A nanobody against a DUF2591 domain-containing protein

An arginine on a strand near the C terminus is the most distinctive residue of this site on the target, a DUF2591 domain-containing protein from Pseudomonadaceae. Every structure and binding change described here is a computational prediction, not a measurement.

Target sequence: MNAKTVVRVADLTGKALDWAVAIATGAEEVKTTEHGVSCIYQLPEGGCWTNFYQPSTDWSQGGLLIDVYRISFVTSGTGPQDEQGNEPIVALTSALHYKVCAGSTHLIAACRAIVATKLGELIRVPAELI

Starting nanobody: QVQLVETGGGLVQPGGSLRLSCTASGFTFDDYADNWVRQAPGKGLEWLSLIDGEDGSTSYADSVKGRFTISRDNAKNTLYLQMNSLQPDDTAVYFCARMPVGGIGGFAGGKVHWGQGTQVTVSS

Here is the predicted structure of the unmutated complex.
Amino acid sequence: MNAKTVVRVADLTGKALDWAVAIATGAEEVKTTEHGVSCIYQLPEGGCWTNFYQPSTDWSQGGLLIDVYRISFVTSGTGPQDEQGNEPIVALTSALHYKVCAGSTHLIAACRAIVATKLGELIRVPAELI
Amino acid sequence: QVQLVETGGGLVQPGGSLRLSCTASGFTFDDYADNWVRQAPGKGLEWLSLIDGEDGSTSYADSVKGRFTISRDNAKNTLYLQMNSLQPDDTAVYFCARMPVGGIGGFAGGKVHWGQGTQVTVSS
């Protein structure tokens, strides 16, 4: 039995975030592999298998989600700054009961917003992806 | 139905310690984690810590790591927050919250259950 750990969606990044997106969006055959996350995700033309599901860093995968979930982005000018002096990017979906999430990049913020809206603020993820 | 009641707040001097309790009653079928969250005057909610309802593992916000300890007594169905080295910036209303955990099965059922909060004031 593979161990799972509880993580706040607000803290998800990398492979753990990519896995959470696969689950939240209903991808098929979601697995952890030596390469990270493999699944069959949906394109307008049909399902696409990949051994590299990386919507939080790959714009061809994450950009599709921005369109599908009609993600809105906000930068407040008043938030805490990272080491490069950049404020977090804030994202939300178009769902009626959306959740607002921040991230260091547009894709991270968008992916977190999708996951939080679909699965809530806490999720279990495979421990090997942390 | 889950109810949460916080106790143990009060006035404490800087550098002091305080232990908050949160007694849960009722029944839940959902996968959950118990959380401590605080709200300082005029500020938003700040998440502090959680303890996994299944295996008891814990995590902490950087702002309290090393000073605060979350624990749980299953026999008493009571969640604790031990707060050491308190500073004026720790002044807030502290809430416990039982939160559903999502995962492989999709969205976990249920809603967030909040306590009513307990005031902690750190002042000379």

That arginine, R124, forms salt bridges with the nanobody's D31 in CDR1 and D52 and E54 in CDR2. CDR3 lies along target residues L122 to R124 and reaches the helical residues W19 and L119. Each candidate is built on the best design so far and compared with it.

1. G102M puts a side chain on the CDR3 glycine whose backbone hydrogen-bonds to the backbone of target L122 and R124. The mutation is computed to be strongly unfavorable. The nanobody can no longer be placed with confidence, probably because two backbones this close leave little room for methionine.

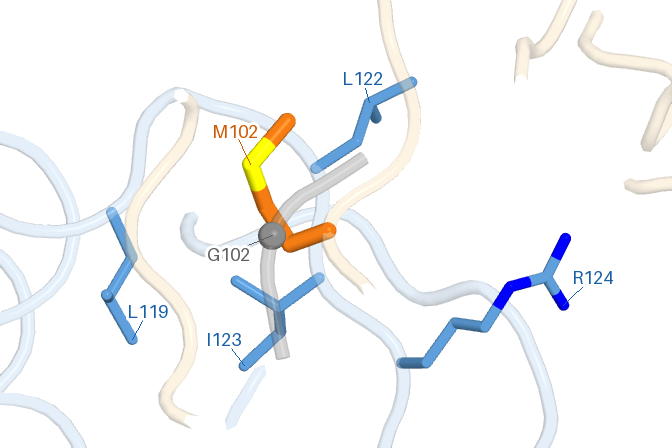
G102M laid onto the earlier pose, with the old residue in gray, the new side chain in orange and target L119, L122, I123 and R124 in blue. These views use one predicted model apiece and draw its polar contacts as dashes; the text follows the consensus of the predictions, so the two can differ.

2. D52N neutralizes the CDR2 aspartate that rests on target V6 and pairs with R124. This is computed to be highly unfavorable, and no reliable binding mode emerges. Asparagine has nearly the same shape, so the missing charge is the likely cause.

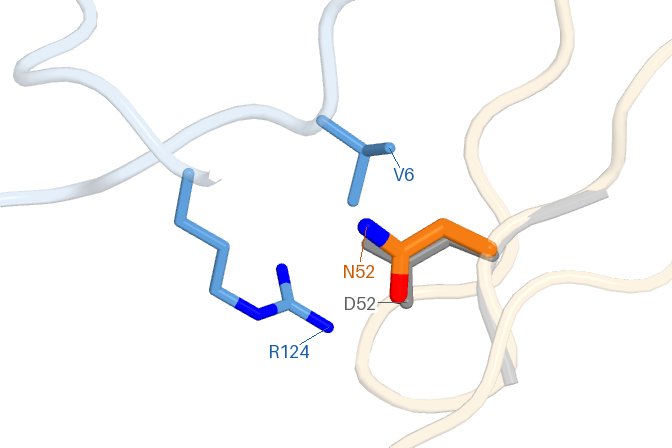
D52N laid onto the earlier pose, beside target V6 and R124.

3. G102M+F107H changes both the strand-pairing glycine and the CDR3 phenylalanine that lies against target L119. The pair is computed to be very unfavorable, leaving the complex poorly defined. G102M was just as clearly a setback alone, so we learn little about the histidine.

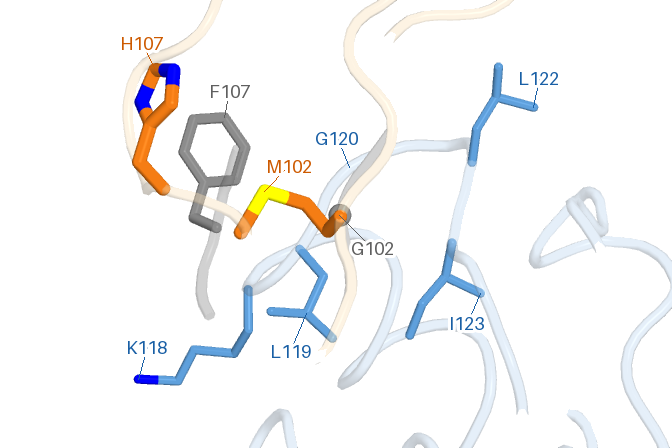
G102M+F107H with target K118, L119, G120, L122 and I123.

4. M99I replaces the flexible CDR3 methionine that contacts target L122 with a beta-branched residue. The swap is computed to be unfavorable, and the pose becomes uncertain. Isoleucine may fit less easily in this version of the loop, though no contacts are available to show why.

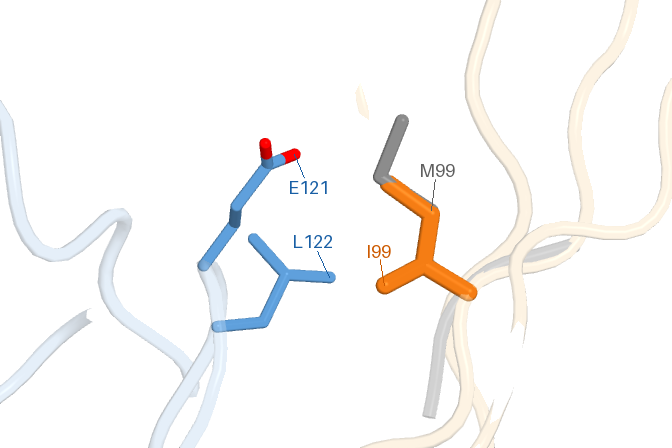
M99I superimposed on the earlier pose, near target E121 and L122.

5. D52M trades the aspartate between target V6 and R124 for a hydrophobic side chain. The result is computed to be strongly unfavorable, with no dependable pose. As with asparagine, the salt bridge cannot form, and whatever methionine might offer V6 apparently does not compensate.

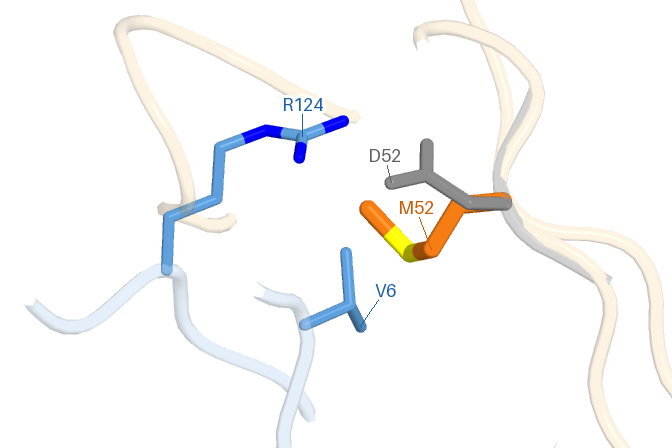
D52M superimposed on the earlier pose, with target V6 and R124.

6. F107R exchanges the CDR3 ring on target L119 for a long, charged side chain. Computed to be strongly favorable, this candidate becomes the best design so far. The arginine only grazes L119, so its contacts do not explain the gain. Perhaps the loop settles better without an aromatic ring to accommodate.

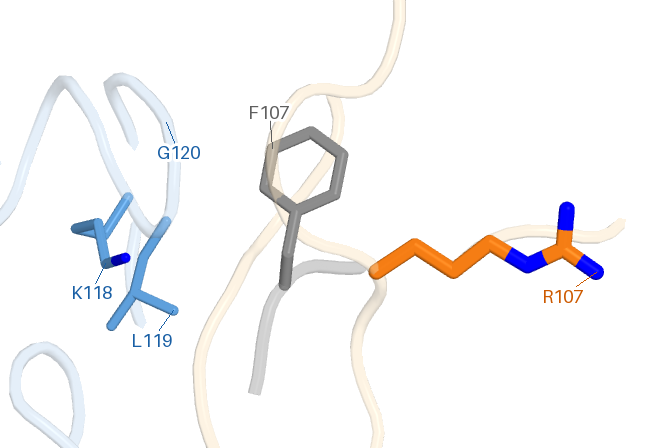
F107R beside target K118, L119 and G120.

7. P100Y+A108E, added to the R107 design, alters two CDR3 residues: a proline that brushes target L122 and an alanine that sits against L119. Together they are computed to be very unfavorable. The nanobody adopts a different pose, in which neither new residue keeps a consistent contact. Losing the proline's stiffness or putting a charge next to leucine could each be responsible.

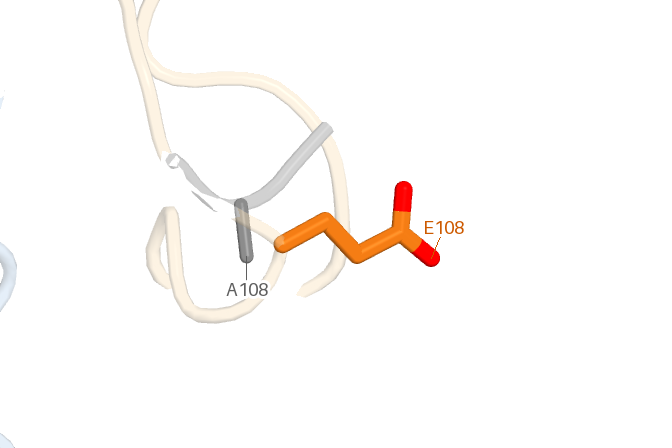
A108E with the old binder laid onto the new pose and no target residue near enough to draw.

8. I104E+R107P replaces the CDR3 isoleucine resting on target W19 and the arginine that skims L119. The combination is computed to be favorable, and both mutations are carried forward. E104 keeps the W19 contact and adds a salt bridge to target K4, while P107 lightly touches K118 and L119. Elsewhere, the nanobody's M99 gains a contact with target E121, and its A108 gains a backbone hydrogen bond to L119. The charge pair and a stiffer loop may both help, but this candidate cannot separate them.

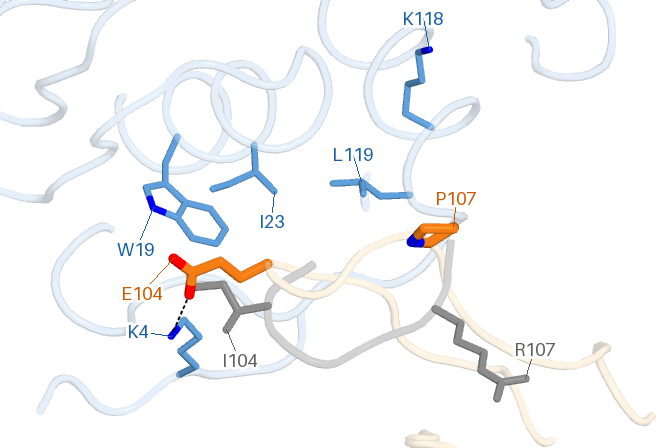
I104E+R107P with target K4, W19, I23, K118 and L119.

9. S57A+G102R changes a CDR2 serine with no persistent target contact and the glycine bonded to target L122 and R124. The outcome is computed to be highly unfavorable, and no convincing complex forms. Given G102M, bulk at position 102 is the likelier cause, although S57A is not tested alone.

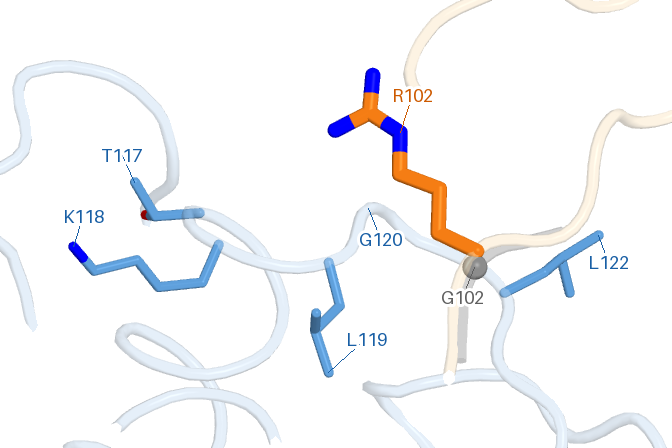
G102R with target T117, K118, L119, G120 and L122.

10. D31F puts an aromatic ring in place of the CDR1 aspartate that lies against target R124 and pairs with its charge. It is computed to be strongly unfavorable. The pose changes, and F31 finds no lasting partner. This suggests that the two CDR2 acids are not enough to hold the original orientation.

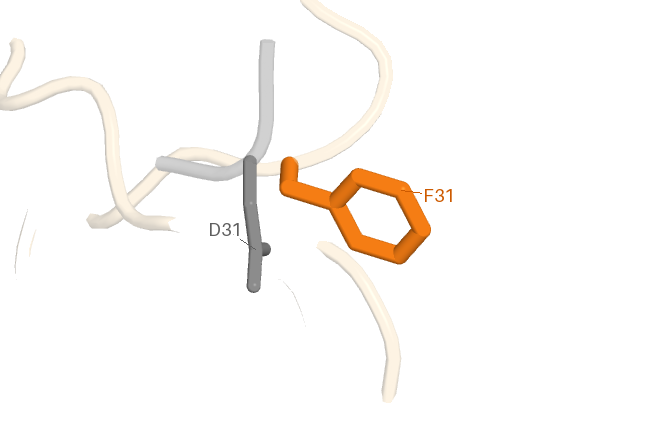
D31F with the old binder laid onto the new pose and no target residue within drawing range.

11. E104F+G106W substitutes the glutamate contacting target K4 and W19, along with a CDR3 glycine at the edge of L119. The two aromatics are computed to be very unfavorable, and the nanobody's placement becomes unreliable. The lost salt bridge, crowding of the loop or both could account for it.

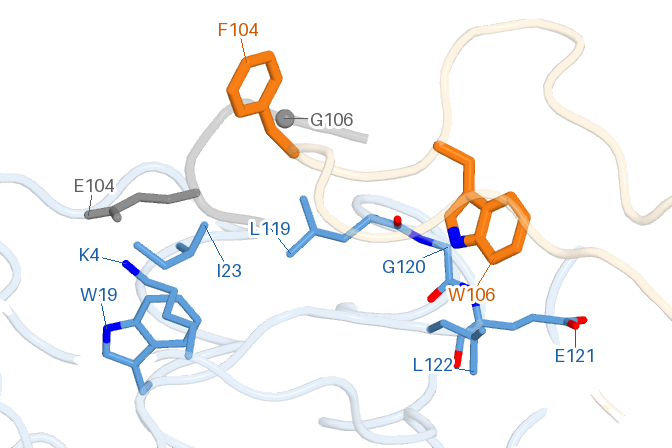
E104F+G106W laid onto the earlier pose, with target K4, W19, I23, L119, G120, E121 and L122.

12. E104L changes only the glutamate that pairs with target K4 and leans on W19. Leucine here is computed to be unfavorable. It touches K4, but the salt bridge and the W19 contact are gone, which suggests that the glutamate contributes in its own right.

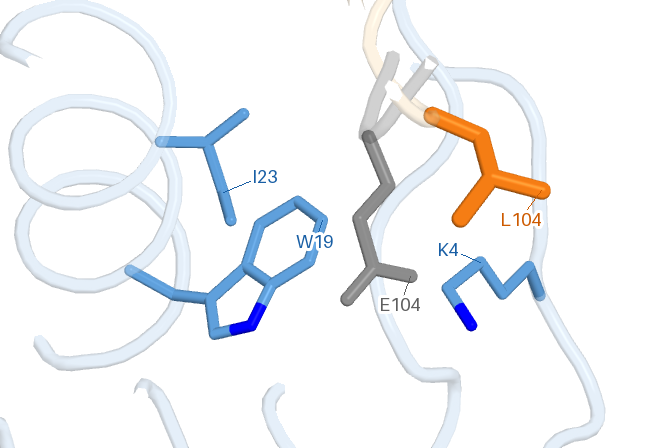
E104L with target K4, W19 and I23.

13. G103M enlarges a CDR3 glycine that makes only glancing contact with target I23, L119, I123 and R124. The effect is computed to be strongly unfavorable. Methionine merely brushes L119, while the nanobody's E104 loses both K4 and W19 and its M99 loses E121. The added bulk seems to displace the surrounding loop.

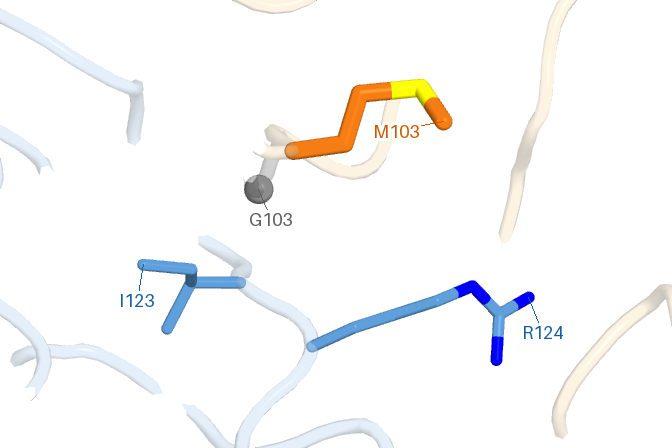
G103M beside target I123 and R124.

14. M99I returns, now in a loop carrying E104 and P107, where the methionine touches target E121 and L122. This time it is computed to be about neutral, and M99 stays. Isoleucine keeps L122 and gives up E121, so the latter contact probably adds little. The contrast with candidate 4 suggests that tolerance here depends on the rest of CDR3.

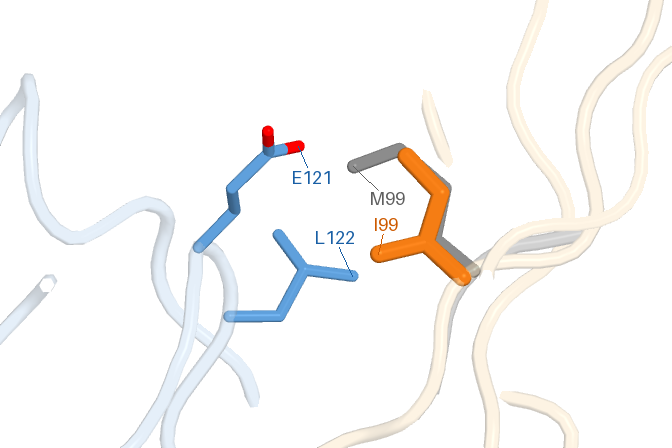
M99I with target E121 and L122.

15. E104M offers a flexible, uncharged side chain in place of the glutamate on target K4 and W19. The change is computed to be unfavorable. Like leucine, methionine lies against K4 with no salt bridge and no W19 contact, so similar reach appears to be no substitute for the carboxylate.

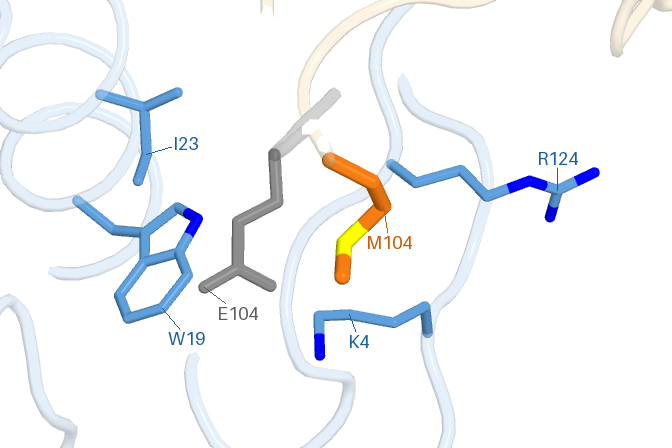
E104M with target K4, W19, I23 and R124.

16. M99I+G102Y alters the methionine on target E121 and L122 together with the glycine paired to the target strand. This candidate is computed to be highly unfavorable and yields no trustworthy pose. M99I alone made little difference in the same background, which points to the tyrosine.

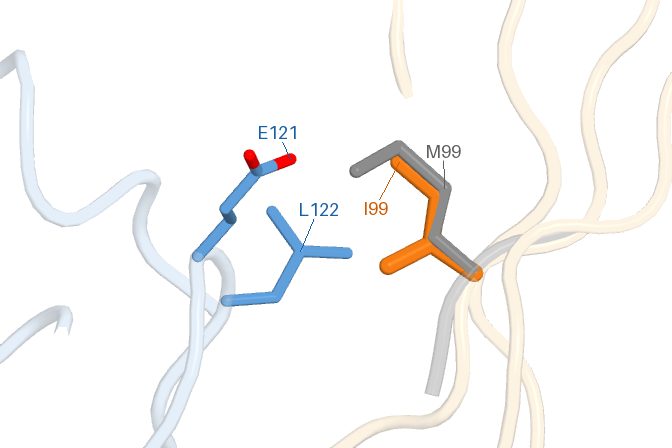
M99I laid onto the earlier pose, next to target E121 and L122.

17. G102D introduces a short acid where the glycine backbone bonds to target L122 and R124. Aspartate is computed to be strongly unfavorable as well, again without a well-defined complex. Even a charge complementary to R124 does not help, probably because the position needs glycine's small size or backbone freedom.

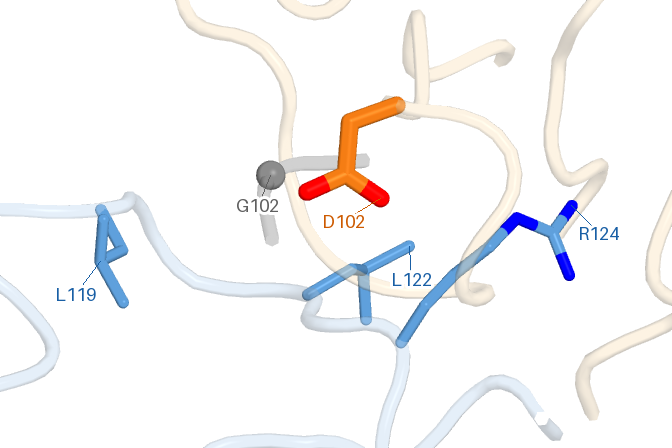
G102D laid onto the earlier pose, with target L119, L122 and R124.

The best design overall is candidate 8. It differs from the start by I104E+F107P and is computed to be far more favorable.

Final nanobody: QVQLVETGGGLVQPGGSLRLSCTASGFTFDDYADNWVRQAPGKGLEWLSLIDGEDGSTSYADSVKGRFTISRDNAKNTLYLQMNSLQPDDTAVYFCARMPVGGEGGPAGGKVHWGQGTQVTVSS

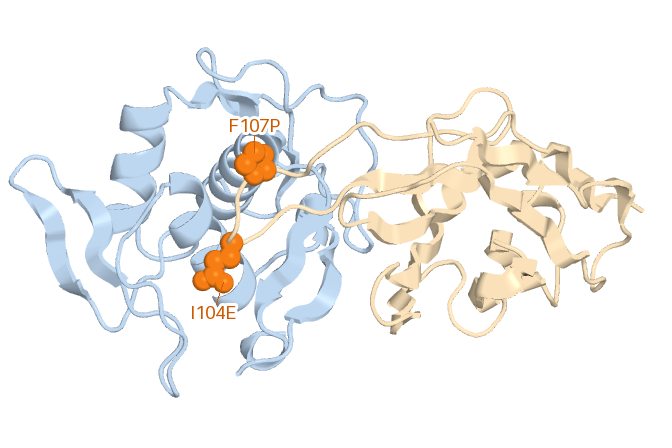
The whole final complex, with the target in pale blue, the nanobody in pale orange and the side chains changed by I104E+F107P as orange spheres.

The predictions favor a binder that surrounds target R124 with acids and pairs its own backbone with that strand. Aspartates are preferred at nanobody positions 31 and 52, and E54, which is never varied, supplies a third salt bridge. Glycine is preferred at 102 and 103, where CDR3 runs close to the target. At 104, glutamate serves both target K4 and W19 and outranks leucine and methionine. The nanobody's W47, L50 and V101 provide packing but are untested, while position 99 accepts methionine or isoleucine against target L122 in the final loop. Position 107 seems to need little contact, with arginine preferred to phenylalanine and proline present in the best design. The predictions argue against removing the acids that face R124 and K4, adding side chains at 102 or 103, and enlarging several CDR3 residues at once.